# A nanobody against a Rhodomicrobium response regulator receiver

The target was a response regulator receiver from Rhodomicrobium.

Target sequence: MRASLPTEPASERDDLKAENPIEGVRVFFVEDEVLVAMLMEDFLEELGCVVAASAHRVGAALQKIEQVKFDVAVLDINVAGETVTPVAEELERRSIPFIFASGYCGNVLDDRFAGRPLLIKPFGQADLAAALLKALAKPAE

Starting nanobody, numbered sequentially along the chain: QVQLQESGGGLVQAGGSLRLSCAASGNTRNILVMGWYRQAPGKEREFVAAILTVRRTKYADSVKGRFTISRDNAKNTVYLQMNSLKPEDTAVYYCASTDIEYWGQGTQVTVSS

Predicted starting complex, target first:
């Protein structure tokens, strides 16, 4: 009778969870819809991140970038009918990593940012975590 | 597709109370966040309250302490208990969700002085 010992994929998963590389990461996000912002905060908190700040408008986002320290940003491309481009440009100037989030609508993303991680709404916590880790692992541009 | 139906509006005197309901129908299995917006004549639509699942809530500053949002997931229904109503609460109230990109007809709330 052969008793096969499980080769433990669960052990690999446990190691990844125990090492949680996103724990304590300070996140800034730009989102104009309050309900979506509430979901974003919940996802970030469940991941062990710190919501450093958020903004509902491009102008407010630019002010927050000057006032608040954070490690990575999440930028909704569609912000109250405005493009988020000025915020992305300011983050590039400061060498702060960022990712984009987009609704199912046909938003236009500037080709300059084509190499940045992009999340398509709706997305889950795991997709958010993977995108943030990818942005944090890349050299600041 | 998901449809949202608001109800429970009406005419009430200042200081009174009213309870709004928002029933969700259709493919509602994964609705995480539901909430309320309102629009007074000549003004932009504004956020009022939201609930994530059954416990986490958020309120506009103008309604904190007077309004309470709650949710019955078995019925896919969200409630807005509105107390200490003021004339400035007069508006059409709209239910919303992160899974819905359109507005319904809403329910009229009128608060007389």
């Amino acid at each position: 009778m052969r008793a096969s010992l499980p080769t433990e994929p669960a052990s690999e998963r446990d190691d990844l969870k125990a090492e949680n590389p996103i724990e304590g990461v300070r996140v800034f996000f730009v989102e104009d819809e309050v309900l979506v912002a509430m979901l974003m905060e919940d996802f970030l908190e469940e991941l062990g991140c710190v919501v450093a700040a958020s903004a509902h408008r491009v102008g407010a986002a630019l002010q927050k970038i000057e006032q608040v320290k954070f490690d990575v940003a999440v930028l909704d491309i569609n912000v109250a009918g405005e493009t988020v481009t000025p915020v992305a440009e300011e983050l590039e100037r400061r060498s702060i990593p960022f990712i984009f989030a987009s609704g199912y609508c046909g938003n236009v993303l500037d080709d300059r940012f084509a190499g940045r991680p992009l999340l398509i709404k709706p997305f889950g916590q795991a997709d958010l975590a993977a995108a943030l880790l990818k942005a944090l692992a890349k050299p600041a541009e | 597709q998901v449809q949202l139906q608001e109800s429970g509006g009406g005419l009430v005197q200042a200081g009174g109370s009213l309870r709004l309901s928002c029933a969700a129908s259709g493919n509602t299995r994964n609705i995480l966040v539901m909430g309320w917006y309102r629009q007074a004549p000549g003004k932009e639509r504004e956020f009022v309250a939201a609930i994530l699942t059954v416990r986490r809530t958020k309120y506009a500053d103008s309604v904190k302490g007077r309004f309470t949002i709650s949710r019955d997931n078995a019925k896919n229904t969200v409630y807005l208990q509105m107390n200490s109503l003021k004339p400035e609460d007069t508006a059409v109230y709209y239910c919303a969700s992160t899974d819905i990109e359109y507005w319904g007809q809403g329910t009229q709330v009128t608060v007389s002085s």

All structures and binding effects described here were computed rather than measured.

## CDR1 and CDR2 beside the target's Leu35, Met38 and Asp42

The first variant changed the nanobody's alanine 50, in CDR2, to phenylalanine. The alanine grazed the target's Leu35 and Met38. According to the structural model, the substitution greatly decreased binding, and the starting design remained the current lead. The variant could not be placed reliably, perhaps because an aromatic ring needed more room than the methyl group it replaced.

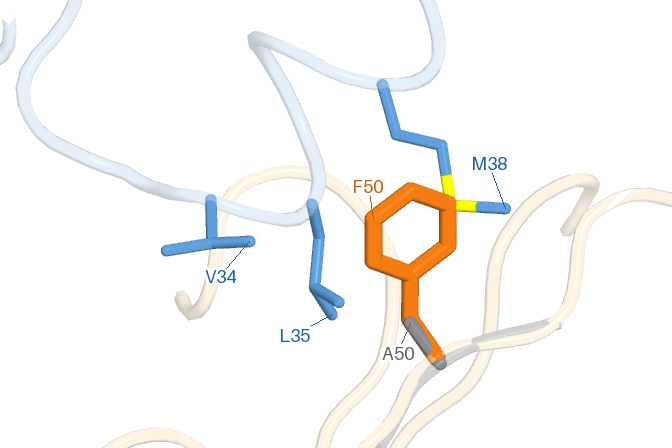
Alanine 50 (gray) to phenylalanine (orange) beside the target's Val34, Leu35 and Met38 (blue), with the variant laid onto the earlier pose. Dashes in these pictures mark polar contacts in a single prediction; some don't hold up in repeat predictions, and the text doesn't count them.

Glycine 35 in CDR1, which lightly touched the target's Leu35, was changed to alanine. This variant was likely a far poorer binder than the current lead. No dependable complex emerged, suggesting that even a methyl group crowded the site or disturbed the nanobody's backbone.

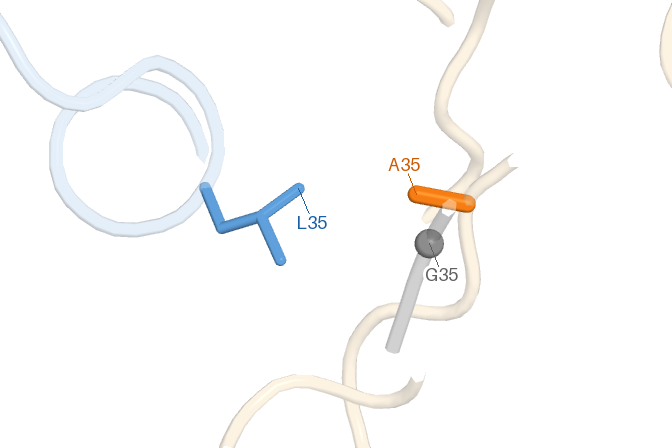
Glycine 35 to alanine, beside the target's Leu35.

Isoleucine 51 to valine shortened a CDR2 residue that brushed the target's Met38. In predicted binding, the variant and the current lead tied. Valine kept the same faint contact, so the missing carbon apparently contributed little.

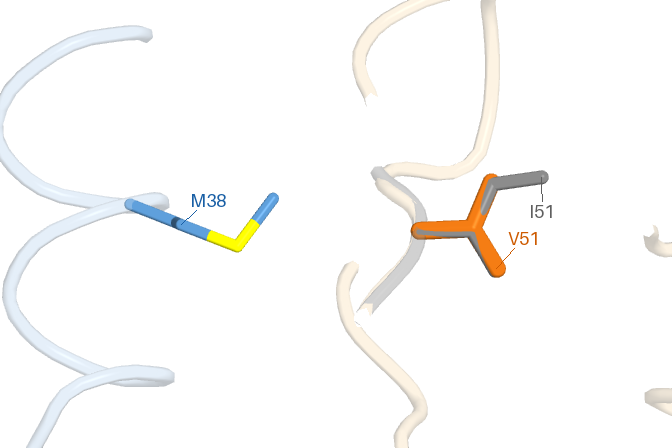
Isoleucine 51 to valine near the target's Met38, with the old binder laid onto the new pose.

Alanine 50 to proline returned to the methyl group beside the target's Leu35 and Met38. The substitution was a large predicted loss for binding, and left the pose uncertain. Proline adds bulk and removes a backbone hydrogen-bond donor, either of which could have been costly.

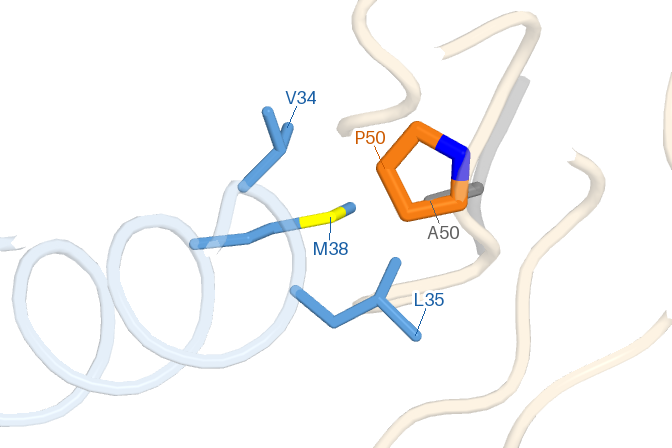
Alanine 50 to proline by the target's Val34, Leu35 and Met38, with the variant laid onto the earlier pose.

Isoleucine 51 to phenylalanine enlarged the residue that skimmed the target's Met38. With it, the nanobody was expected to bind about as tightly as the current lead. Phenylalanine met Met38 just as lightly. Tolerance of both smaller and larger residues suggested that this side chain lay largely outside the interface.

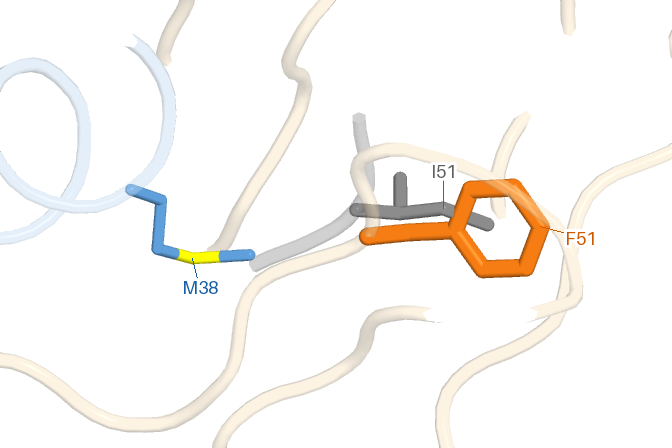
Isoleucine 51 to phenylalanine, near the target's Met38.

Leucine 52 in CDR2, which rested against the target's Asp42, was changed to lysine. In the model, this sharply decreased binding, and no trustworthy pose was found. A positive charge near an aspartate might have seemed complementary, and the contacts did not explain the loss. Leucine's branched, nonpolar shape may have mattered more.

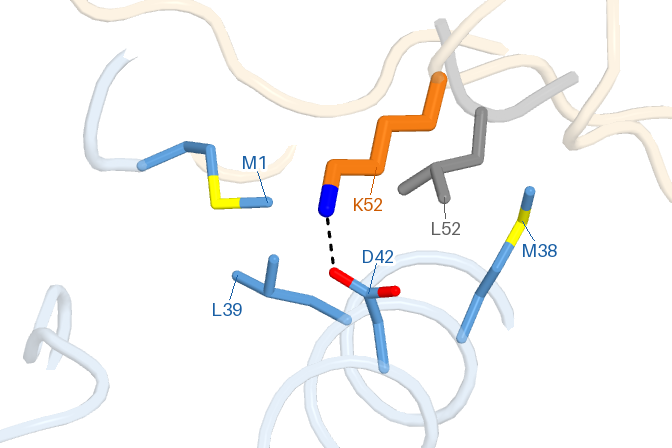
Leucine 52 to lysine, with the target's Met38, Leu39 and Asp42.

Alanine 50 to valine added two methyl groups to the residue bordering the target's Leu35 and Met38. The variant was likely a much poorer binder than the current lead, and had no reliable pose. Phenylalanine, proline and valine are all larger than alanine, making lack of space the simplest shared explanation.

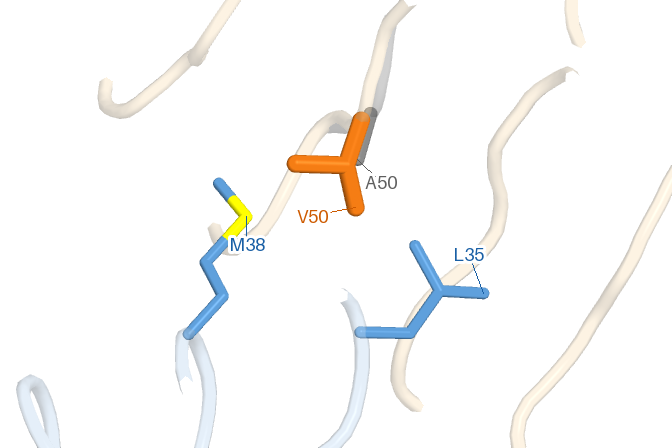
Alanine 50 to valine by the target's Leu35 and Met38, with the variant laid onto the earlier pose.

## CDR1 and CDR2 along the acidic face of the target's helix

Arginine 56 in CDR2 was changed to asparagine. The arginine lay against the target's Met38 and formed salt bridges with Glu41, Asp42 and Glu45. Predicted binding gave neither the variant nor the current lead an advantage. Asparagine only grazed Met38 and Asp42, and the nanobody's Lys58 lost its packing with Met38, while its Phe47 and Ala50 settled against the target's Leu35. The salt bridges may have been worth little, as is common where water competes for the charges, or the new packing may have compensated.

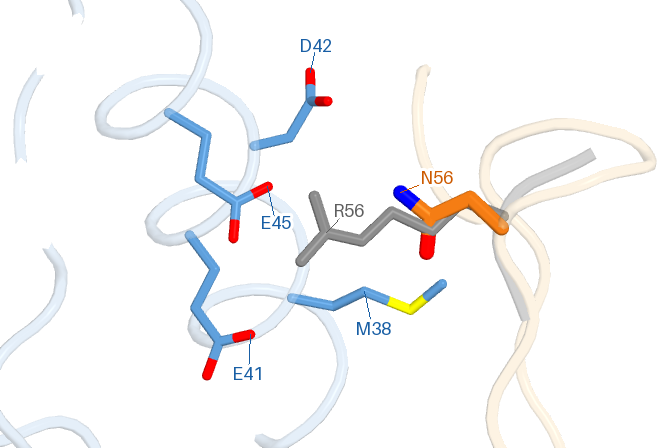
Arginine 56 to asparagine, facing the target's Met38, Glu41, Asp42 and Glu45.

Threonine 57 to serine trimmed a CDR2 residue in glancing contact with the target's Met38. The substitution was computed to be binding-neutral. Serine kept that contact, so the methyl group seemed dispensable. The nanobody's Phe47 and Ala50 again met the target's Leu35, and its Arg56 lost its packing with Met38.

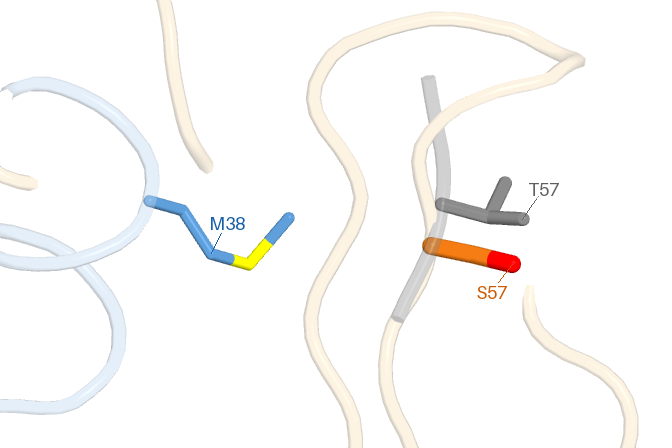
Threonine 57 to serine, near the target's Met38.

Leucine 32 in CDR1, which leaned on the target's Leu39, was changed to arginine. With this substitution, the nanobody was expected to bind more tightly, and the variant became the current lead. Arg32 kept the Leu39 contact, reached the target's Phe43 and formed salt bridges with Asp42 and Glu46. Arginine probably suited the site because its hydrocarbon stem could cover nonpolar residues while its charged tip met the acids beyond. Elsewhere, the nanobody's Val33 gained packing with the target's Met38 as Arg56 lost it, and Phe47 and Ala50 met Leu35.

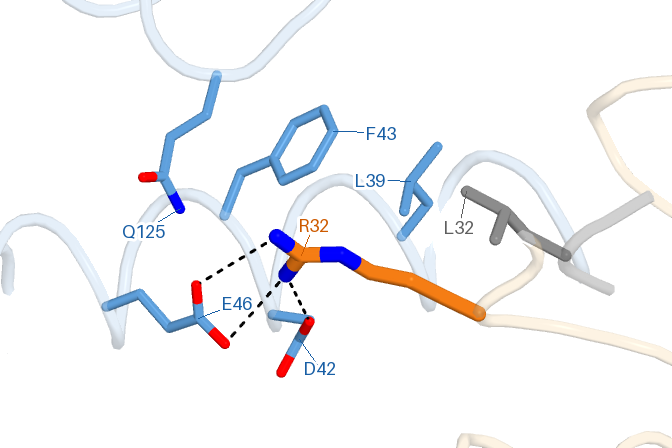
Leucine 32 to arginine, among the target's Leu39, Asp42, Phe43, Glu46 and Gln125.

Lysine 58 to arginine altered a CDR2 residue lying across the target's Val34 and Met38. According to the structural model, binding was essentially unaffected, and the current lead kept its lysine. Arginine preserved both contacts and added a salt bridge to the target's Glu41, which apparently offered little net benefit.

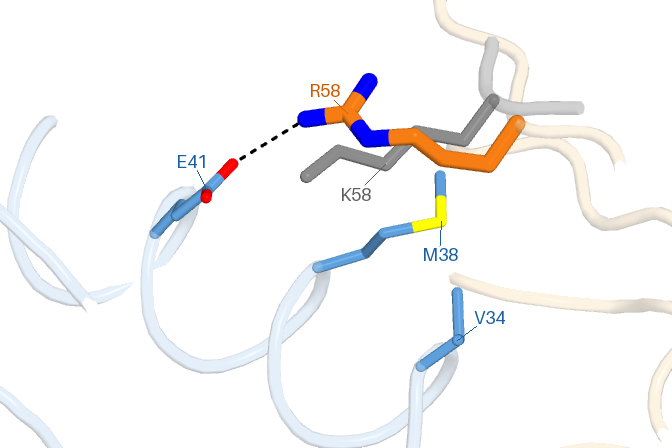
Lysine 58 to arginine, with the target's Val34, Met38 and Glu41.

## CDR3 and its surroundings

Aspartate 99 in CDR3, which had no persistent contact with the target, was changed to phenylalanine. The variant was likely a better binder than the current lead and took its place, retaining Arg32. The ring lay against Val36 and Leu39 of the target's helix and Lys121, Pro122 and Phe123 of a nearby loop. The nanobody's Arg56 also formed a salt bridge with the target's Asp42. Covering this largely hydrophobic patch probably drove the gain, and removing a negative charge near an acidic target may have helped.

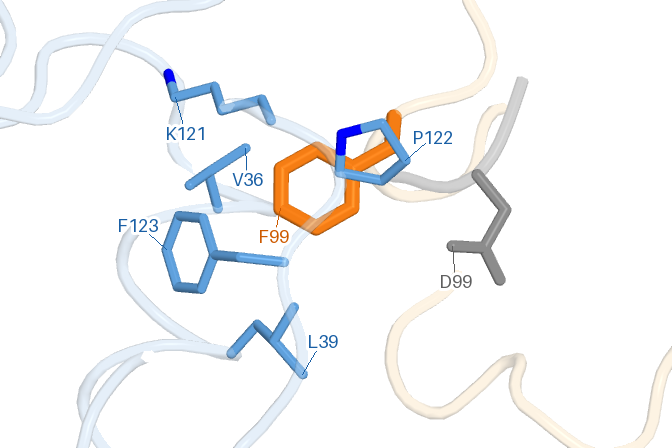
Aspartate 99 to phenylalanine among the target's Val36, Leu39, Lys121, Pro122 and Phe123, with the old binder laid onto the new pose.

Threonine 98 to asparagine changed the adjacent CDR3 residue, which sat against the target's Leu35, Val36 and Leu39. In predicted binding, the advantage went to the variant, which became the current lead with Arg32 and Phe99 retained. Asparagine itself kept only the Leu39 contact. However, the nanobody's Arg32 gained a hydrogen bond to the target's Gln125, and framework residue Tyr37 gained packing and a hydrogen bond with the target's Glu33, although Arg56 lost its bridge to Asp42. The benefit thus seemed indirect: a small, polar residue without threonine's branch next to the backbone may have let its neighbours settle better.

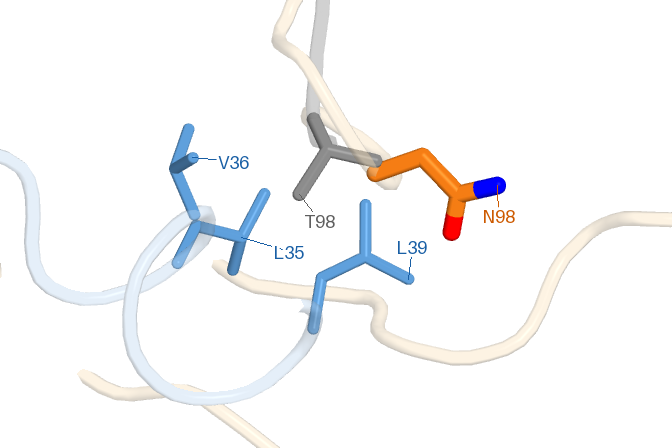
Threonine 98 to asparagine, beside the target's Leu35, Val36 and Leu39.

Isoleucine 100 in CDR3 was changed to valine. The isoleucine contacted the target's Glu33 and Leu35, and its backbone hydrogen-bonded to the target's Tyr104. The substitution was predicted to be neutral for binding and was not carried forward. Valine kept the packing but lost the hydrogen bond, while the nanobody's Phe47 and Ala50 gained contact with Leu35. These small shifts may have cancelled out.

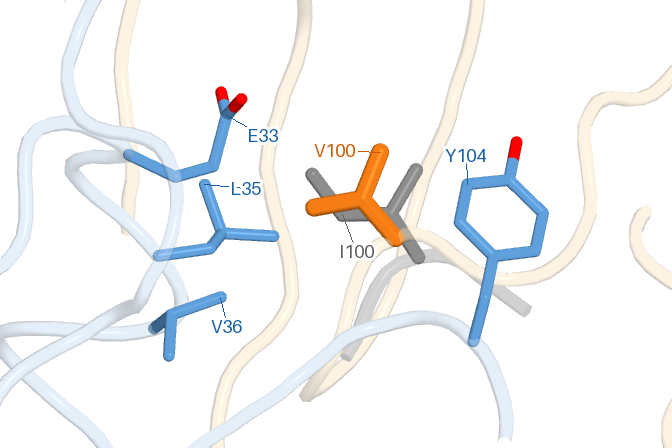
Isoleucine 100 to valine, with the target's Glu33, Leu35, Val36 and Tyr104.

Asparagine 98 to phenylalanine replaced the CDR3 residue resting on the target's Leu39. The resulting nanobody was expected to bind far less tightly than the current lead. The ring met the target's Glu33, Leu35 and Val36, while the nanobody's Ile100 lost Glu33 and Leu35 and touched Pro122 instead. Arg32 also lost its hydrogen bond to the target's Gln125. The bulky ring seemed to have displaced its neighbour, a cost that renewed contact of Phe47 and Ala50 with Leu35 did not repay.

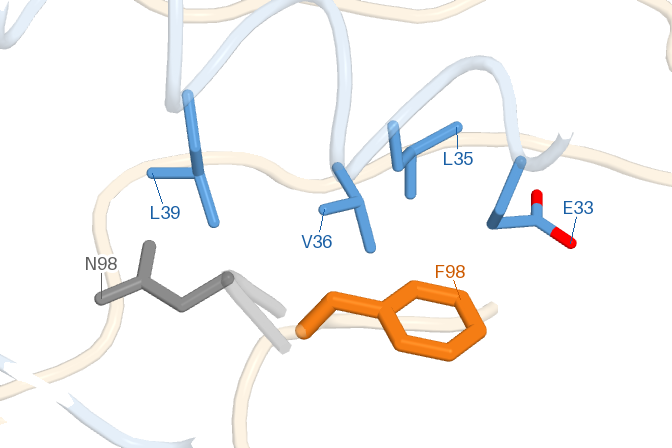
Asparagine 98 to phenylalanine, among the target's Glu33, Leu35, Val36 and Leu39.

Lysine 58 to arginine was tried again, now alongside Asn98 and Phe99, with the CDR2 lysine still lying across the target's Val34 and Met38. The model showed binding to be about unchanged, and the current lead stood. Arginine again kept those contacts and bridged to the target's Glu41, suggesting that either long, basic side chain served equally well.

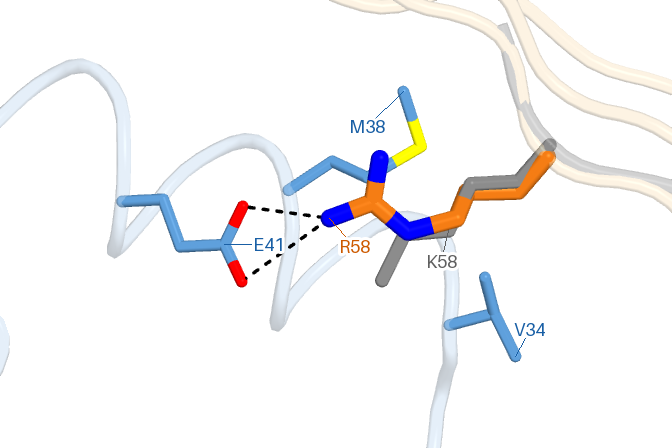
Lysine 58 to arginine, again beside the target's Val34, Met38 and Glu41.

Phenylalanine 99 to leucine exchanged the CDR3 ring that by then contacted the target's Val36, Leu39, Phe43, Lys121, Pro122 and Phe123. The variant was likely a poorer binder than the current lead. Leucine held only Pro122. The nanobody's Arg32 lost its hydrogen bond to the target's Gln125, Tyr37 lost its packing with Glu33, and Arg56 traded Glu41 for Asp42, while Phe47 and Ala50 met Leu35. Hydrophobicity alone appeared insufficient, as the patch seemed to need a broad, flat ring.

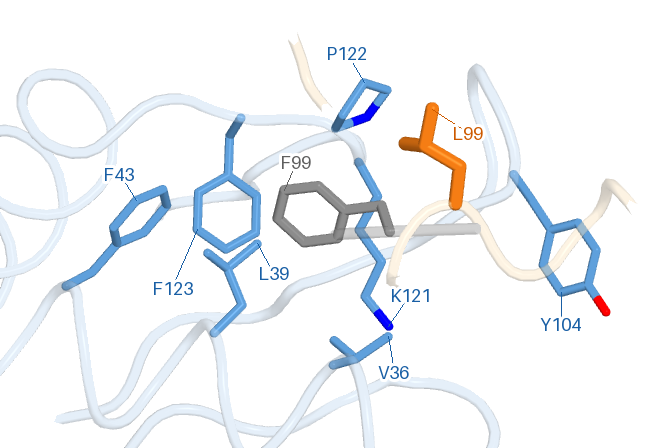
Phenylalanine 99 to leucine, with the target's Val36, Leu39, Phe43 and Lys121 to Phe123.

## The interface as a whole

The best design combined leucine 32 to arginine, threonine 98 to asparagine and aspartate 99 to phenylalanine. It was predicted to bind far better than the starting nanobody, through a confidently modelled interface.

Final sequence: QVQLQESGGGLVQAGGSLRLSCAASGNTRNIRVMGWYRQAPGKEREFVAAILTVRRTKYADSVKGRFTISRDNAKNTVYLQMNSLKPEDTAVYYCASNFIEYWGQGTQVTVSS

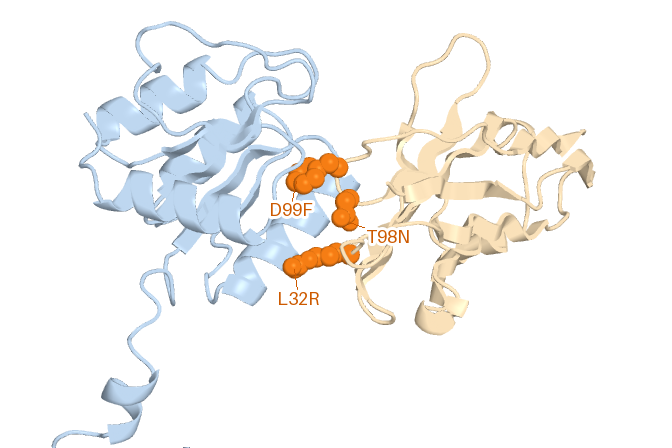
The final complex, with the target pale blue, the nanobody pale orange and the substituted side chains as orange spheres.

The predictions favored a binder that covered the target's hydrophobic helix face, from Val34 to Phe43, and reached the acids at its edge. The nanobody's position 32 was best served by arginine, spanning the target's Leu39 and Phe43 to pair with Asp42 and Glu46. Position 99 favored an aromatic ring between that helix and the loop around Pro122, while position 98 favored a compact, polar asparagine. The nanobody's Val33, Phe47, Lys58 and Ile100 supplied further packing, with Tyr37 hydrogen-bonded to the target's Glu33, and the backbone of Ile100 and Glu101 to its Tyr104.

In the nanobody, the predictions argued against enlarging Gly35 or Ala50, replacing Leu52 with lysine, placing a bulky ring at 98 or shrinking the one at 99. Positions 51, 56, 57, 58 and 100 tolerated the substitutions tried. Extra contacts or salt bridges were not enough in themselves: the model favored side chains that fitted the available surface and left room for their neighbours.